# Mutating a minibinder against an NHL repeat protein from Adineta steineri

Target, an NHL repeat containing protein (possibly a single domain of it): MYIYDGDINRVLQWPEGASQGIVVAGNGVAGTSLNNIDYAYDSKVDSSGSIYVPDFNNGRVLKWTPPSSSGTLVAGQISSSGSNTNQLNQPSHVIFDSAGNIYVCDYGNHRIQRWLNGSSMGSTIIGTGTLGLGSNQLNHPYGIAFDLFNNLYVADSDNGRIQRFNLTHA

Starting design, an 85-residue minibinder: ISLEVIRAVADLKDGGTYTFEANGLTVVAERTDNAAKGPDLPPTVTFNFTYSNGRKMAFTVDSDDDFEEVLAPALLLIERVAKMR

Co-folded model of the target and the binder:
């Protein structure tokens, strides 16, 4: 069984019983080019074997389709972090829904962003962008997860809570 | 996250605890029914763990009528946060 492990500058695949991982994303060098990754807390693999990497320090999510030597941009901007709707700041996690929409935990902007499948435009679906304890606010959200009923759960880490949001026809 | 962990936390009673491992850290889930604060307050489950540097973390989850449905994604997120450096 393969284990994906997010390392600084690269993502490794660990075959069962292996003494070393196999690099499947990142060239091992921090930087802003599409073959670089500058810190990743995790990665997500889709059913086709493509690897989505929240490139934390570069404010973007890259998709790697092995055996490619570089990623393609799927969220954020290639070399511009920020709080604009199409930007990300320290994205910590990425997940998908069944329609192929991408949900990004925009940790540094205290919000959850969504990129619709095939879109170059993101939108804010959860959080105001300003940290706080309000029911519509987040504080450094670290992770997101779906249940079977299209509810999105957010690890609202610096508020010490897990919040549930219903996304049906939002 | 195994079905055994999900069921063990779902079966907790007031003041009950369940201990499990996530990414090498010991996590203690504790159920609080909150009846002492008000009879209409819903129960909560709090997941507690301590990072290797001594930093303590606590995450609360509402335990409404759909508690087992909430626990699976909540436990995935707890596992993720326990991985955090």
């Amino acid at each position: 069984m393969y284990i994906y492990d997010g390392d600084i500058n690269r993502v490794l695949q660990w075959p069962e019983g292996a003494s070393q991982g196999i690099v499947v994303a990142g060239n091992g060098v921090a930087g802003t080019s599409l073959n670089n990754i500058d810190y990743a807390y995790d990665s997500k693999v889709d059913s086709s074997g493509s690897i989505y990497v929240p490139d934390f320090n570069n404010g973007r999510v890259l998709k790697w389709t092995p055996p490619s030597s570089s990623g393609t941009l799927v969220a954020g901007q290639i070399s511009s972090s920020g709080s604009n709707t199409n930007q990300l700041n320290q994205p910590s996690h990425v997940i998908f829904d069944s329609a192929g929409n991408i949900y990004v935990c925009d940790y540094g902007n205290h919000r959850i962003q969504r990129w619709l499948n095939g879109s170059s435009m993101g939108s804010t679906i959860i959080g105001t962008g300003t940290l706080g304890l309000g029911s519509n606010q987040l504080n450094h959200p670290y992770g997101i997860a779906f249940d079977l009923f299209n509810n999105l759960y957010v690890a609202d880490s610096d508020n010490g809570r897990i919040q549930r949001f219903n996304l049906t026809h939002a | 996250i195994s079905l055994e962990v999900i069921r063990a936390v779902a079966d907790l009673k007031d003041g009950g605890t369940y201990t499990f491992e996530a990414n090498g850290l010991t996590v203690v889930a504790e159920r609080t029914d909150n009846a002492a604060k008000g009879p209409d307050l819903p129960p909560t489950v709090t997941f507690n763990f301590t990072y290797s540097n001594g930093r303590k973390m606590a995450f609360t989850v509402d335990s409404d009528d759909d508690f087992e449905e909430v626990l699976a994604p909540a436990l995935l997120l707890i596992e993720r946060v326990a991985k955090m450096r």

The site on the target was made mostly of strands, and the starting binder met it with strand 4 and helix 2. On strand 4, binder T60 formed backbone hydrogen bonds with target G160 and I162, flanked by packing from binder F59 and V61. On helix 2, binder L77 sat in a largely nonpolar patch formed by target G143, I144, A145, Y153, V154, A155 and I162. Salt bridges joined binder R80 to target D42 and binder D64 to target R164.

Every structure and binding effect described here was predicted by computation, and none was measured. Each mutant was built on the best design up to that point, called the baseline, and compared with it. Mutations always refer to the binder.

## A74W, L77F and R80Y

Combining A74W, L77F and R80Y on helix 2 gave a far poorer predicted binder. Originally, binder A74 only grazed target I162, and L77 occupied the nonpolar patch. Besides its salt bridge, binder R80 hydrogen-bonded to the backbone of target S92 and Y142 and lay against H93 and Y142.

The mutant could not be placed reliably on the target, so it offered no new contacts to inspect. Three aromatic rings may have crowded this helix face, and tyrosine could not supply arginine's charge, but the effects could not be separated. The starting design remained the baseline.

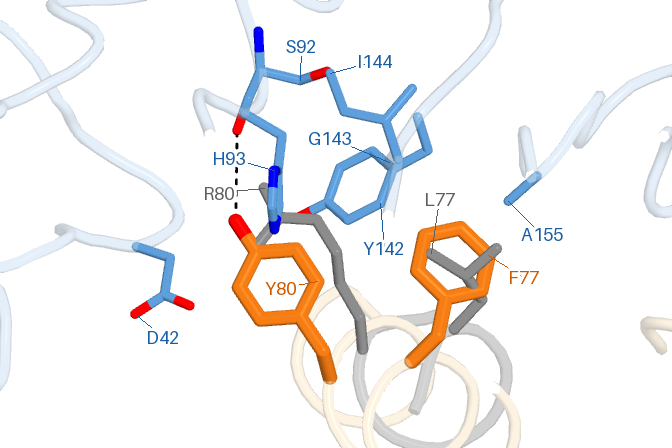
L77F and R80Y with target D42, S92, H93, Y142, G143, I144 and A155, showing old side chains in gray, new ones in orange and target residues in blue. Each close-up shows one of several predicted models, with close polar atoms joined by dashes; the text follows the consensus of the predictions, so the two can differ.

## F59L

F59L, on strand 4, greatly improved predicted binding. The phenylalanine had rested against target S157, G160 and R161. Leucine kept those neighbors and also reached target I162, while binder V81 picked up packing against target Y142. A smaller, branched side chain probably fitted better than the flat ring, perhaps letting the helix settle as well. This mutant became the baseline.

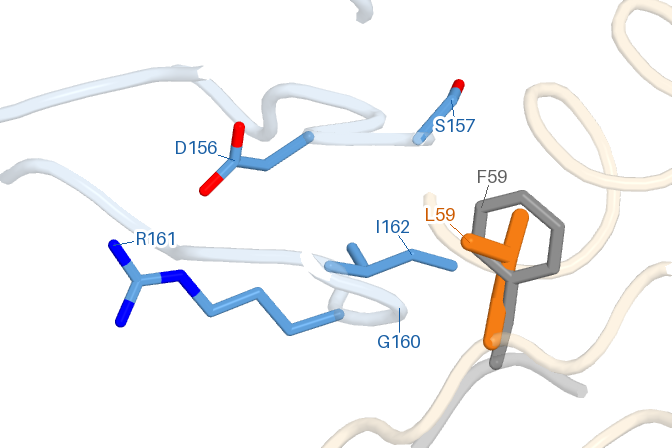
F59L with target D156, S157, G160, R161 and I162.

## A74E

The predicted effect of A74E, on helix 2, was negative. Where alanine had scarcely reached target I162, glutamate packed against it. Putting a carboxylate beside a hydrophobic side chain likely cost more in lost hydration than the contact returned. Strand 4 also changed partners: binder L59 lost target S157, G160 and R161, while binder M57 gained target A155, S157 and G160. The mutation was dropped.

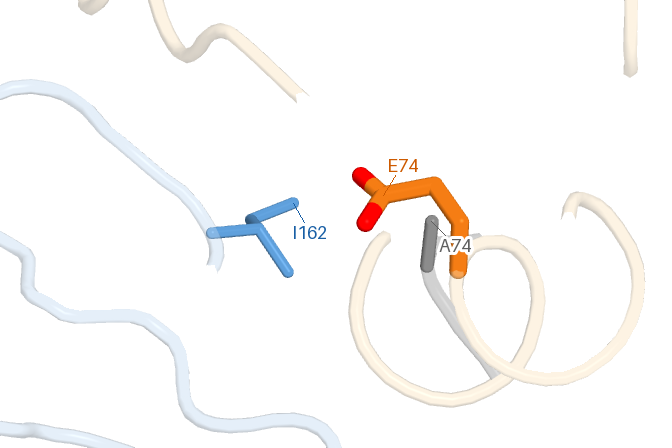
A74E beside target I162.

## P39E, F47W and A58S

With P39E, F47W and A58S, the mutant outperformed the baseline in silico by a wide margin. Binder positions 39, in a loop, and 47, on strand 3, had no lasting target contact before or after. On strand 4, A58 had only brushed target G160, whereas S58 paired backbone to backbone with target G160 and I162 and made a further hydrogen bond to the G160 backbone.

Binder T60 had made that pairing in the starting design, which suggests that the strand had shifted register. Binder M57 again gained target A155, S157 and G160 as binder L59 left target S157, G160 and R161. That exchange had also accompanied A74E, so it was no guarantee of improvement. The pairing at position 58 plausibly contributed, but no single mutation could be credited. All three were carried forward.

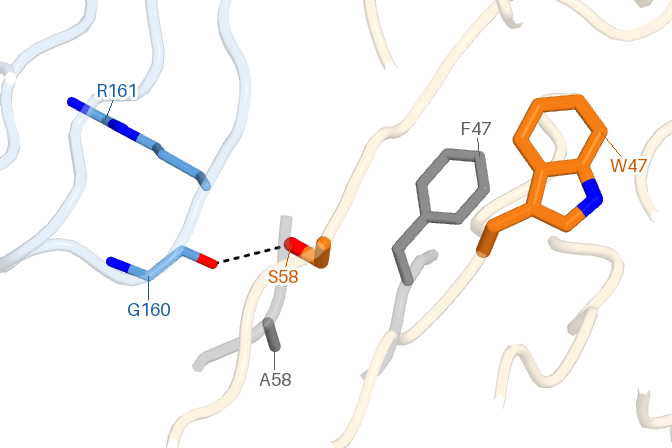
A58S and F47W with target G160 and R161, with the old binder laid onto the new pose.

## I1M, E4A and Y51F

Adding I1M, E4A and Y51F produced a better predicted binder. These positions lay at the N terminus, on helix 1 and on strand 3, and none held a consistent target contact with either side chain. Elsewhere, binder R55 gained a salt bridge to target D158 and a hydrogen bond to the backbone of target S157, while binder M57 lost contact with target I162. The new polar bonds may account for the gain, though the contacts did not reveal how the mutations brought them about. This mutant became the baseline.

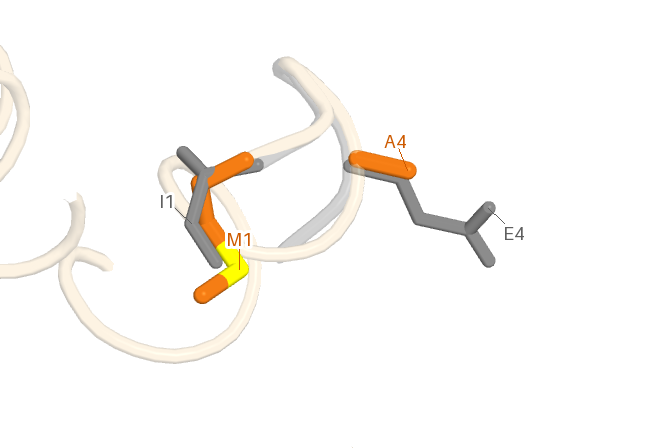
I1M and E4A, with no target residue near enough to be drawn.

## S58F, V70F and R80Y

Together, S58F, V70F and R80Y were expected to hurt binding. Binder F58 preserved the backbone pairing and added packing against target G160 and R161. On helix 2, F70 kept valine's contact with target Y153 and extended to target R164. Binder Y80 lay against target D42, H93, Y142 and G143 and still bonded to the S92 backbone, but the salt bridge and the bond to the Y142 backbone were gone.

Binder R55 and V81 gained contacts with target Y142. However, binder D65 lost its salt bridge to target R164, and binder L77 lost target I162. The extra packing apparently did not repay the lost charge pairs, although the mutations were not tested separately. The baseline was kept.

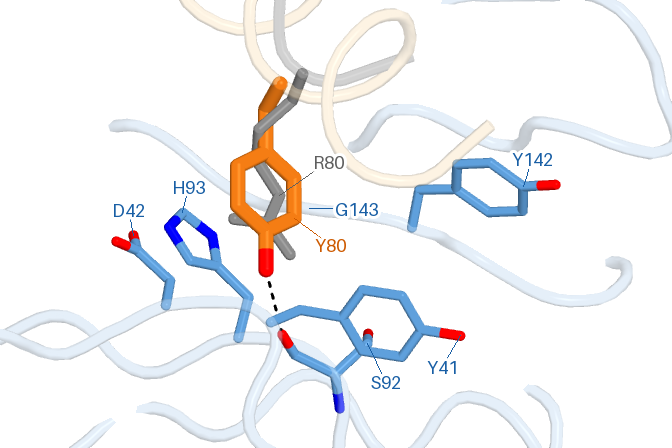
R80Y with target Y41, D42, S92, H93, Y142 and G143.

## S58A

The reversion S58A left predicted binding essentially unchanged. Alanine made the same backbone hydrogen bonds with target G160 and I162, so the pairing did not need the serine hydroxyl in this background. That cautions against attributing the earlier large gain to A58S alone. The baseline retained serine.

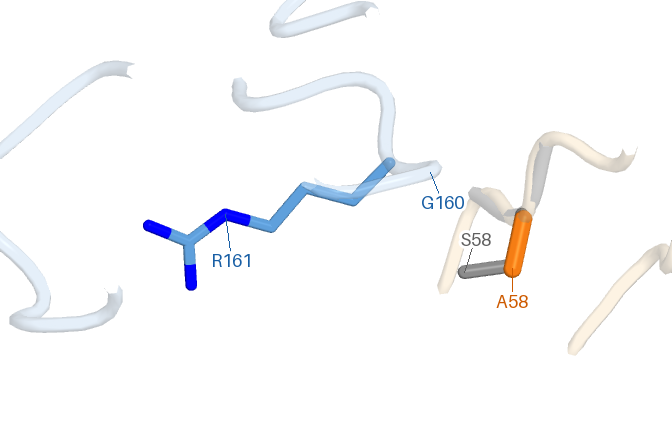
S58A with target G160 and R161.

## L77A, R80H and M84L

The L77A, R80H and M84L mutant underperformed in silico. Of the broad patch that binder L77 had covered, alanine reached only target I144 and Y153. Binder H80 packed against target Y142 and hydrogen-bonded to it through its own backbone, but lacked arginine's links to target D42, S92 and H93. Near the C terminus, binder L84 kept methionine's contact with target Y142 and exchanged target S157 for Y107.

New packing of binder F49 and M57 against target I162, and of binder A74 against target Y153, did not make up the difference. An underfilled patch and a missing salt bridge were both plausible causes. None of these mutations was kept.

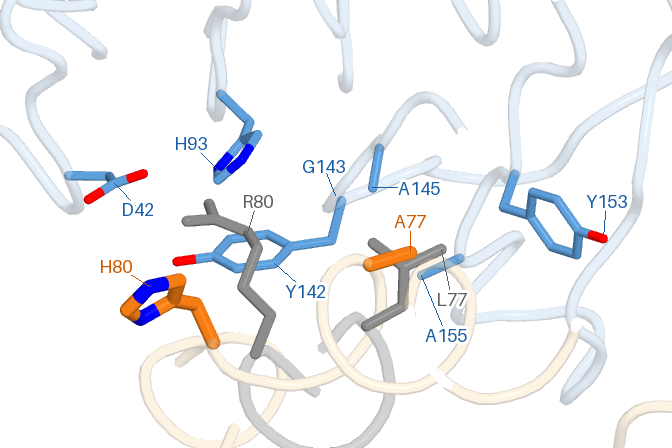
L77A and R80H with target D42, H93, Y142, G143, A145, Y153 and A155.

## L59P, I78Y and R80A

Predicted binding was sharply reduced by L59P, I78Y and R80A. In the baseline, binder L59 and I78 both leaned on target I162, and binder R80 made the polar network around target D42. The mutant had no dependable binding arrangement. Proline lacks a backbone NH and tends to disrupt strands, tyrosine may have been too large at position 78, and alanine could not replace arginine's side-chain bonds. Any of these could have contributed, and the baseline stayed as it was.

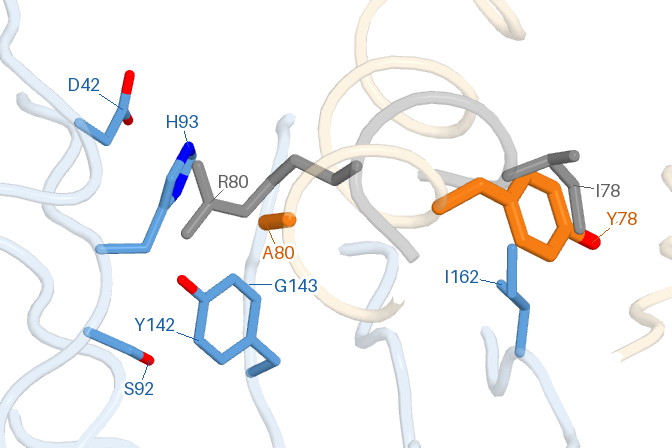
R80A and I78Y with target D42, S92, H93, Y142, G143 and I162.

## S58V

S58V had no clear predicted effect. Valine maintained the backbone bonds to target G160 and I162 and added packing against target R161. Beta-branched residues generally suit strands, but neither that preference nor the added contact gave an evident advantage, and valine was not adopted.

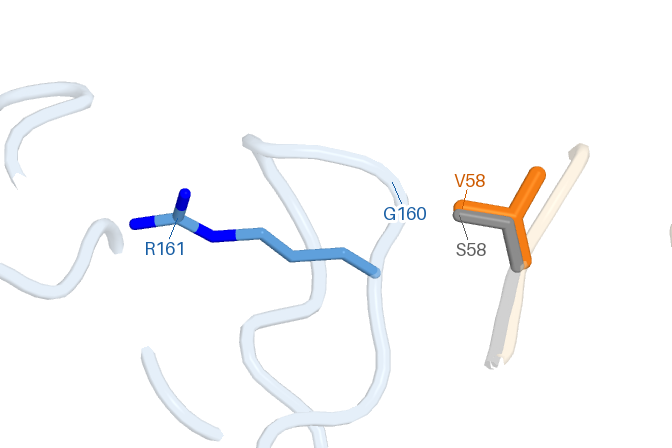
S58V with target G160 and R161.

## S58Q

The S58Q mutant performed about as well as the baseline in silico. The longer, polar glutamine also touched target R161 and left the strand pairing intact. With serine, alanine, valine and glutamine behaving alike, binder position 58 appeared to contribute mainly through its backbone. Serine stayed.

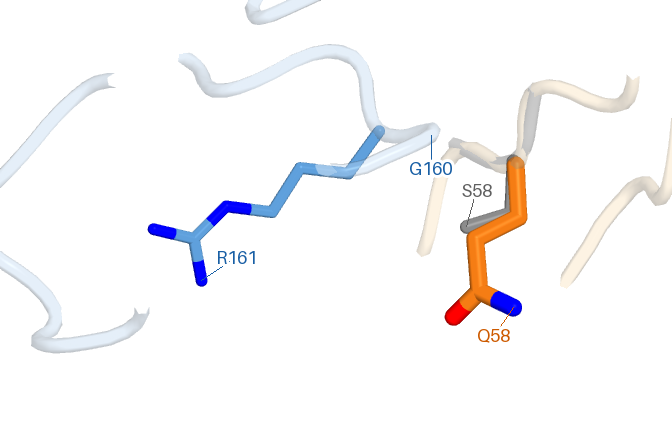
S58Q with target G160 and R161.

## V61G

V61G, on strand 4, was predicted to be roughly neutral. Binder V61 had packed against target I162 in the starting design, but in this baseline it made only glancing contact with target R164, as did glycine. There was probably little interface packing left to lose by removing the side chain. The baseline kept valine.

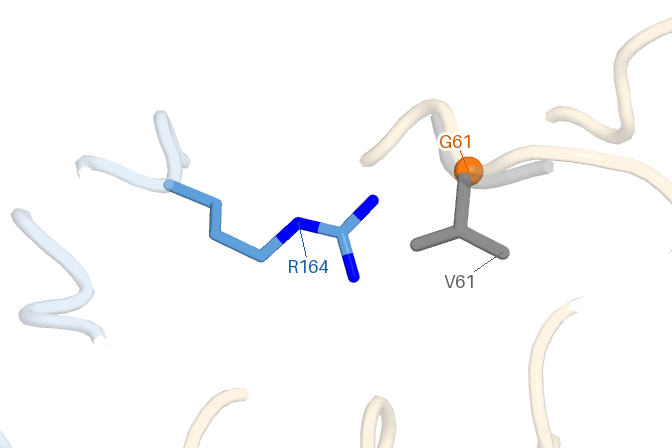
V61G beside target R164.

## D65E, E69S and P73T

D65E, E69S and P73T gave neither a better nor a poorer predicted binder. In the loop, binder E65 preserved aspartate's salt bridge with target R164. On helix 2, S69 gave up most of glutamate's contact with target F149, while T73 kept proline's contact with target Y153 and added target A145 and D147. Binder A74 also replaced V70 against target Y153. With the charge pair conserved, the small packing changes may have cancelled out or mattered little. The mutations were not carried forward.

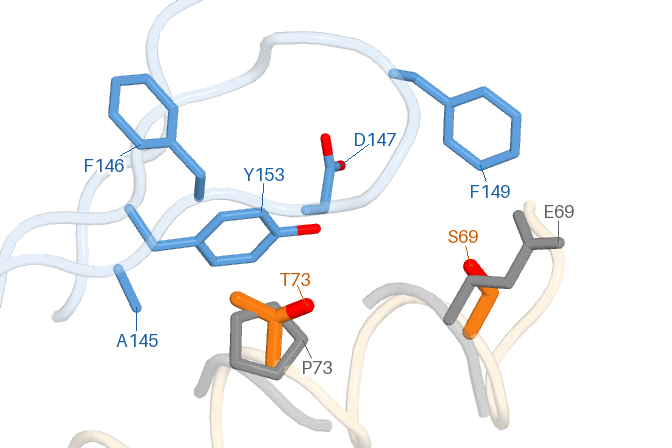
P73T and E69S with target A145, F146, D147, F149 and Y153.

## D62K, E69D and L77Y

The predicted effect of D62K, E69D and L77Y was strongly negative. Beforehand, binder D62 on strand 4 lay just within reach of target R164, binder E69 rested on target F149, and binder L77 filled the nonpolar patch. Afterward, no convincing complex was obtained.

As in the mutant containing L77F, an aromatic ring may have been too bulky for the patch. Lysine near target R164 could also have added repulsion, so the loss could not be assigned to L77Y alone. The baseline was retained.

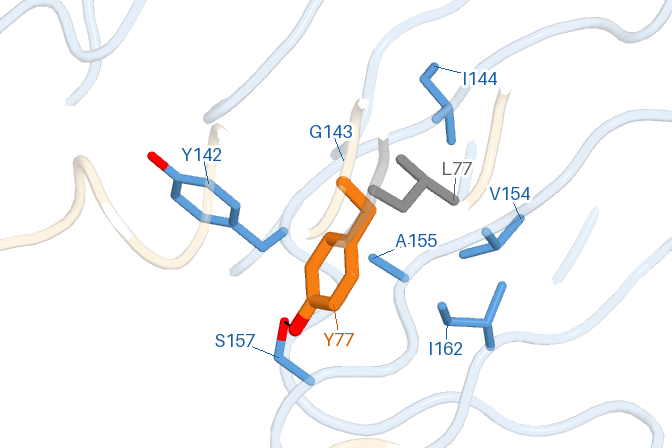
L77Y with target Y142, G143, I144, V154, A155, S157 and I162.

## M84I

M84I made little difference to predicted binding. Methionine in the binder's terminal loop had touched target Y142 and S157, and isoleucine kept only Y142. The contact with target S157 therefore seemed dispensable at this position. Methionine remained in the baseline.

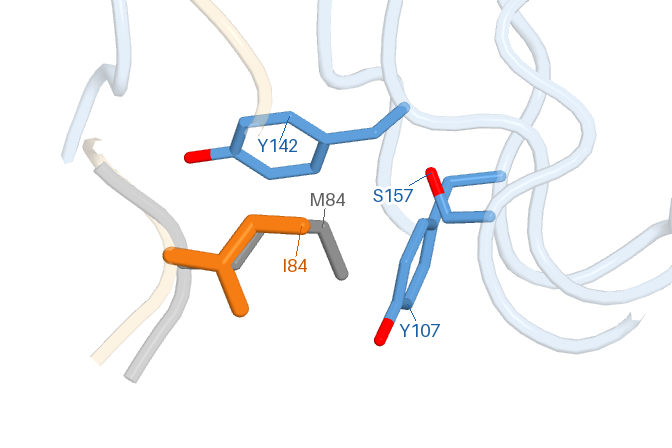
M84I with target Y107, Y142 and S157.

## The final design

The best design overall was the baseline reached on adding I1M, E4A and Y51F, which also carried F59L, P39E, F47W and A58S. It was a far better predicted binder than the starting design, and its interface was modelled with confidence.

Final sequence: MSLAVIRAVADLKDGGTYTFEANGLTVVAERTDNAAKGEDLPPTVTWNFTFSNGRKMSLTVDSDDDFEEVLAPALLLIERVAKMR

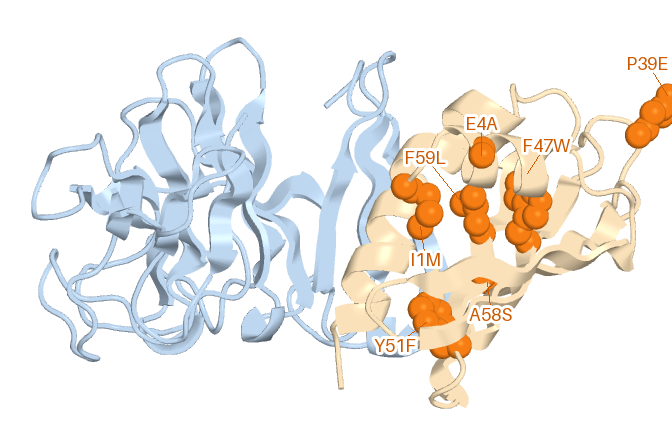
The whole final complex, with the target in pale blue, the binder in pale orange and side chains that differ from the start as orange spheres.

## What this target wants from a binder

The predictions favored a strand paired with the backbone of target G160 and I162, alongside a helix covering the nonpolar patch. Binder position 58 supplied the pairing and accepted serine, alanine, valine or glutamine. Beside it, binder M57 lay against target A155, S157, G160 and R161. Leucine in place of phenylalanine at binder position 59, touching target I162, was the only gain traced to a single mutation.

On the helix, the favored designs had medium-sized aliphatic side chains, with binder L77 in the patch and I78 against target I162. Complementary charges surrounded this core: binder R80 with target D42, binder R55 with target D158, and aspartate or glutamate at binder position 65 with target R164. Binder positions 61, 69, 73 and 84 showed room for variation.

The predictions argued against glutamate at binder position 74, next to target I162. They also disfavored every mutant that made binder L77 aromatic or small, or that replaced R80, although those changes always came with others. Added contacts alone did not reliably improve predicted binding, so the safer course suggested by these models is to preserve the strand pairing, the aliphatic core and the salt bridges around it.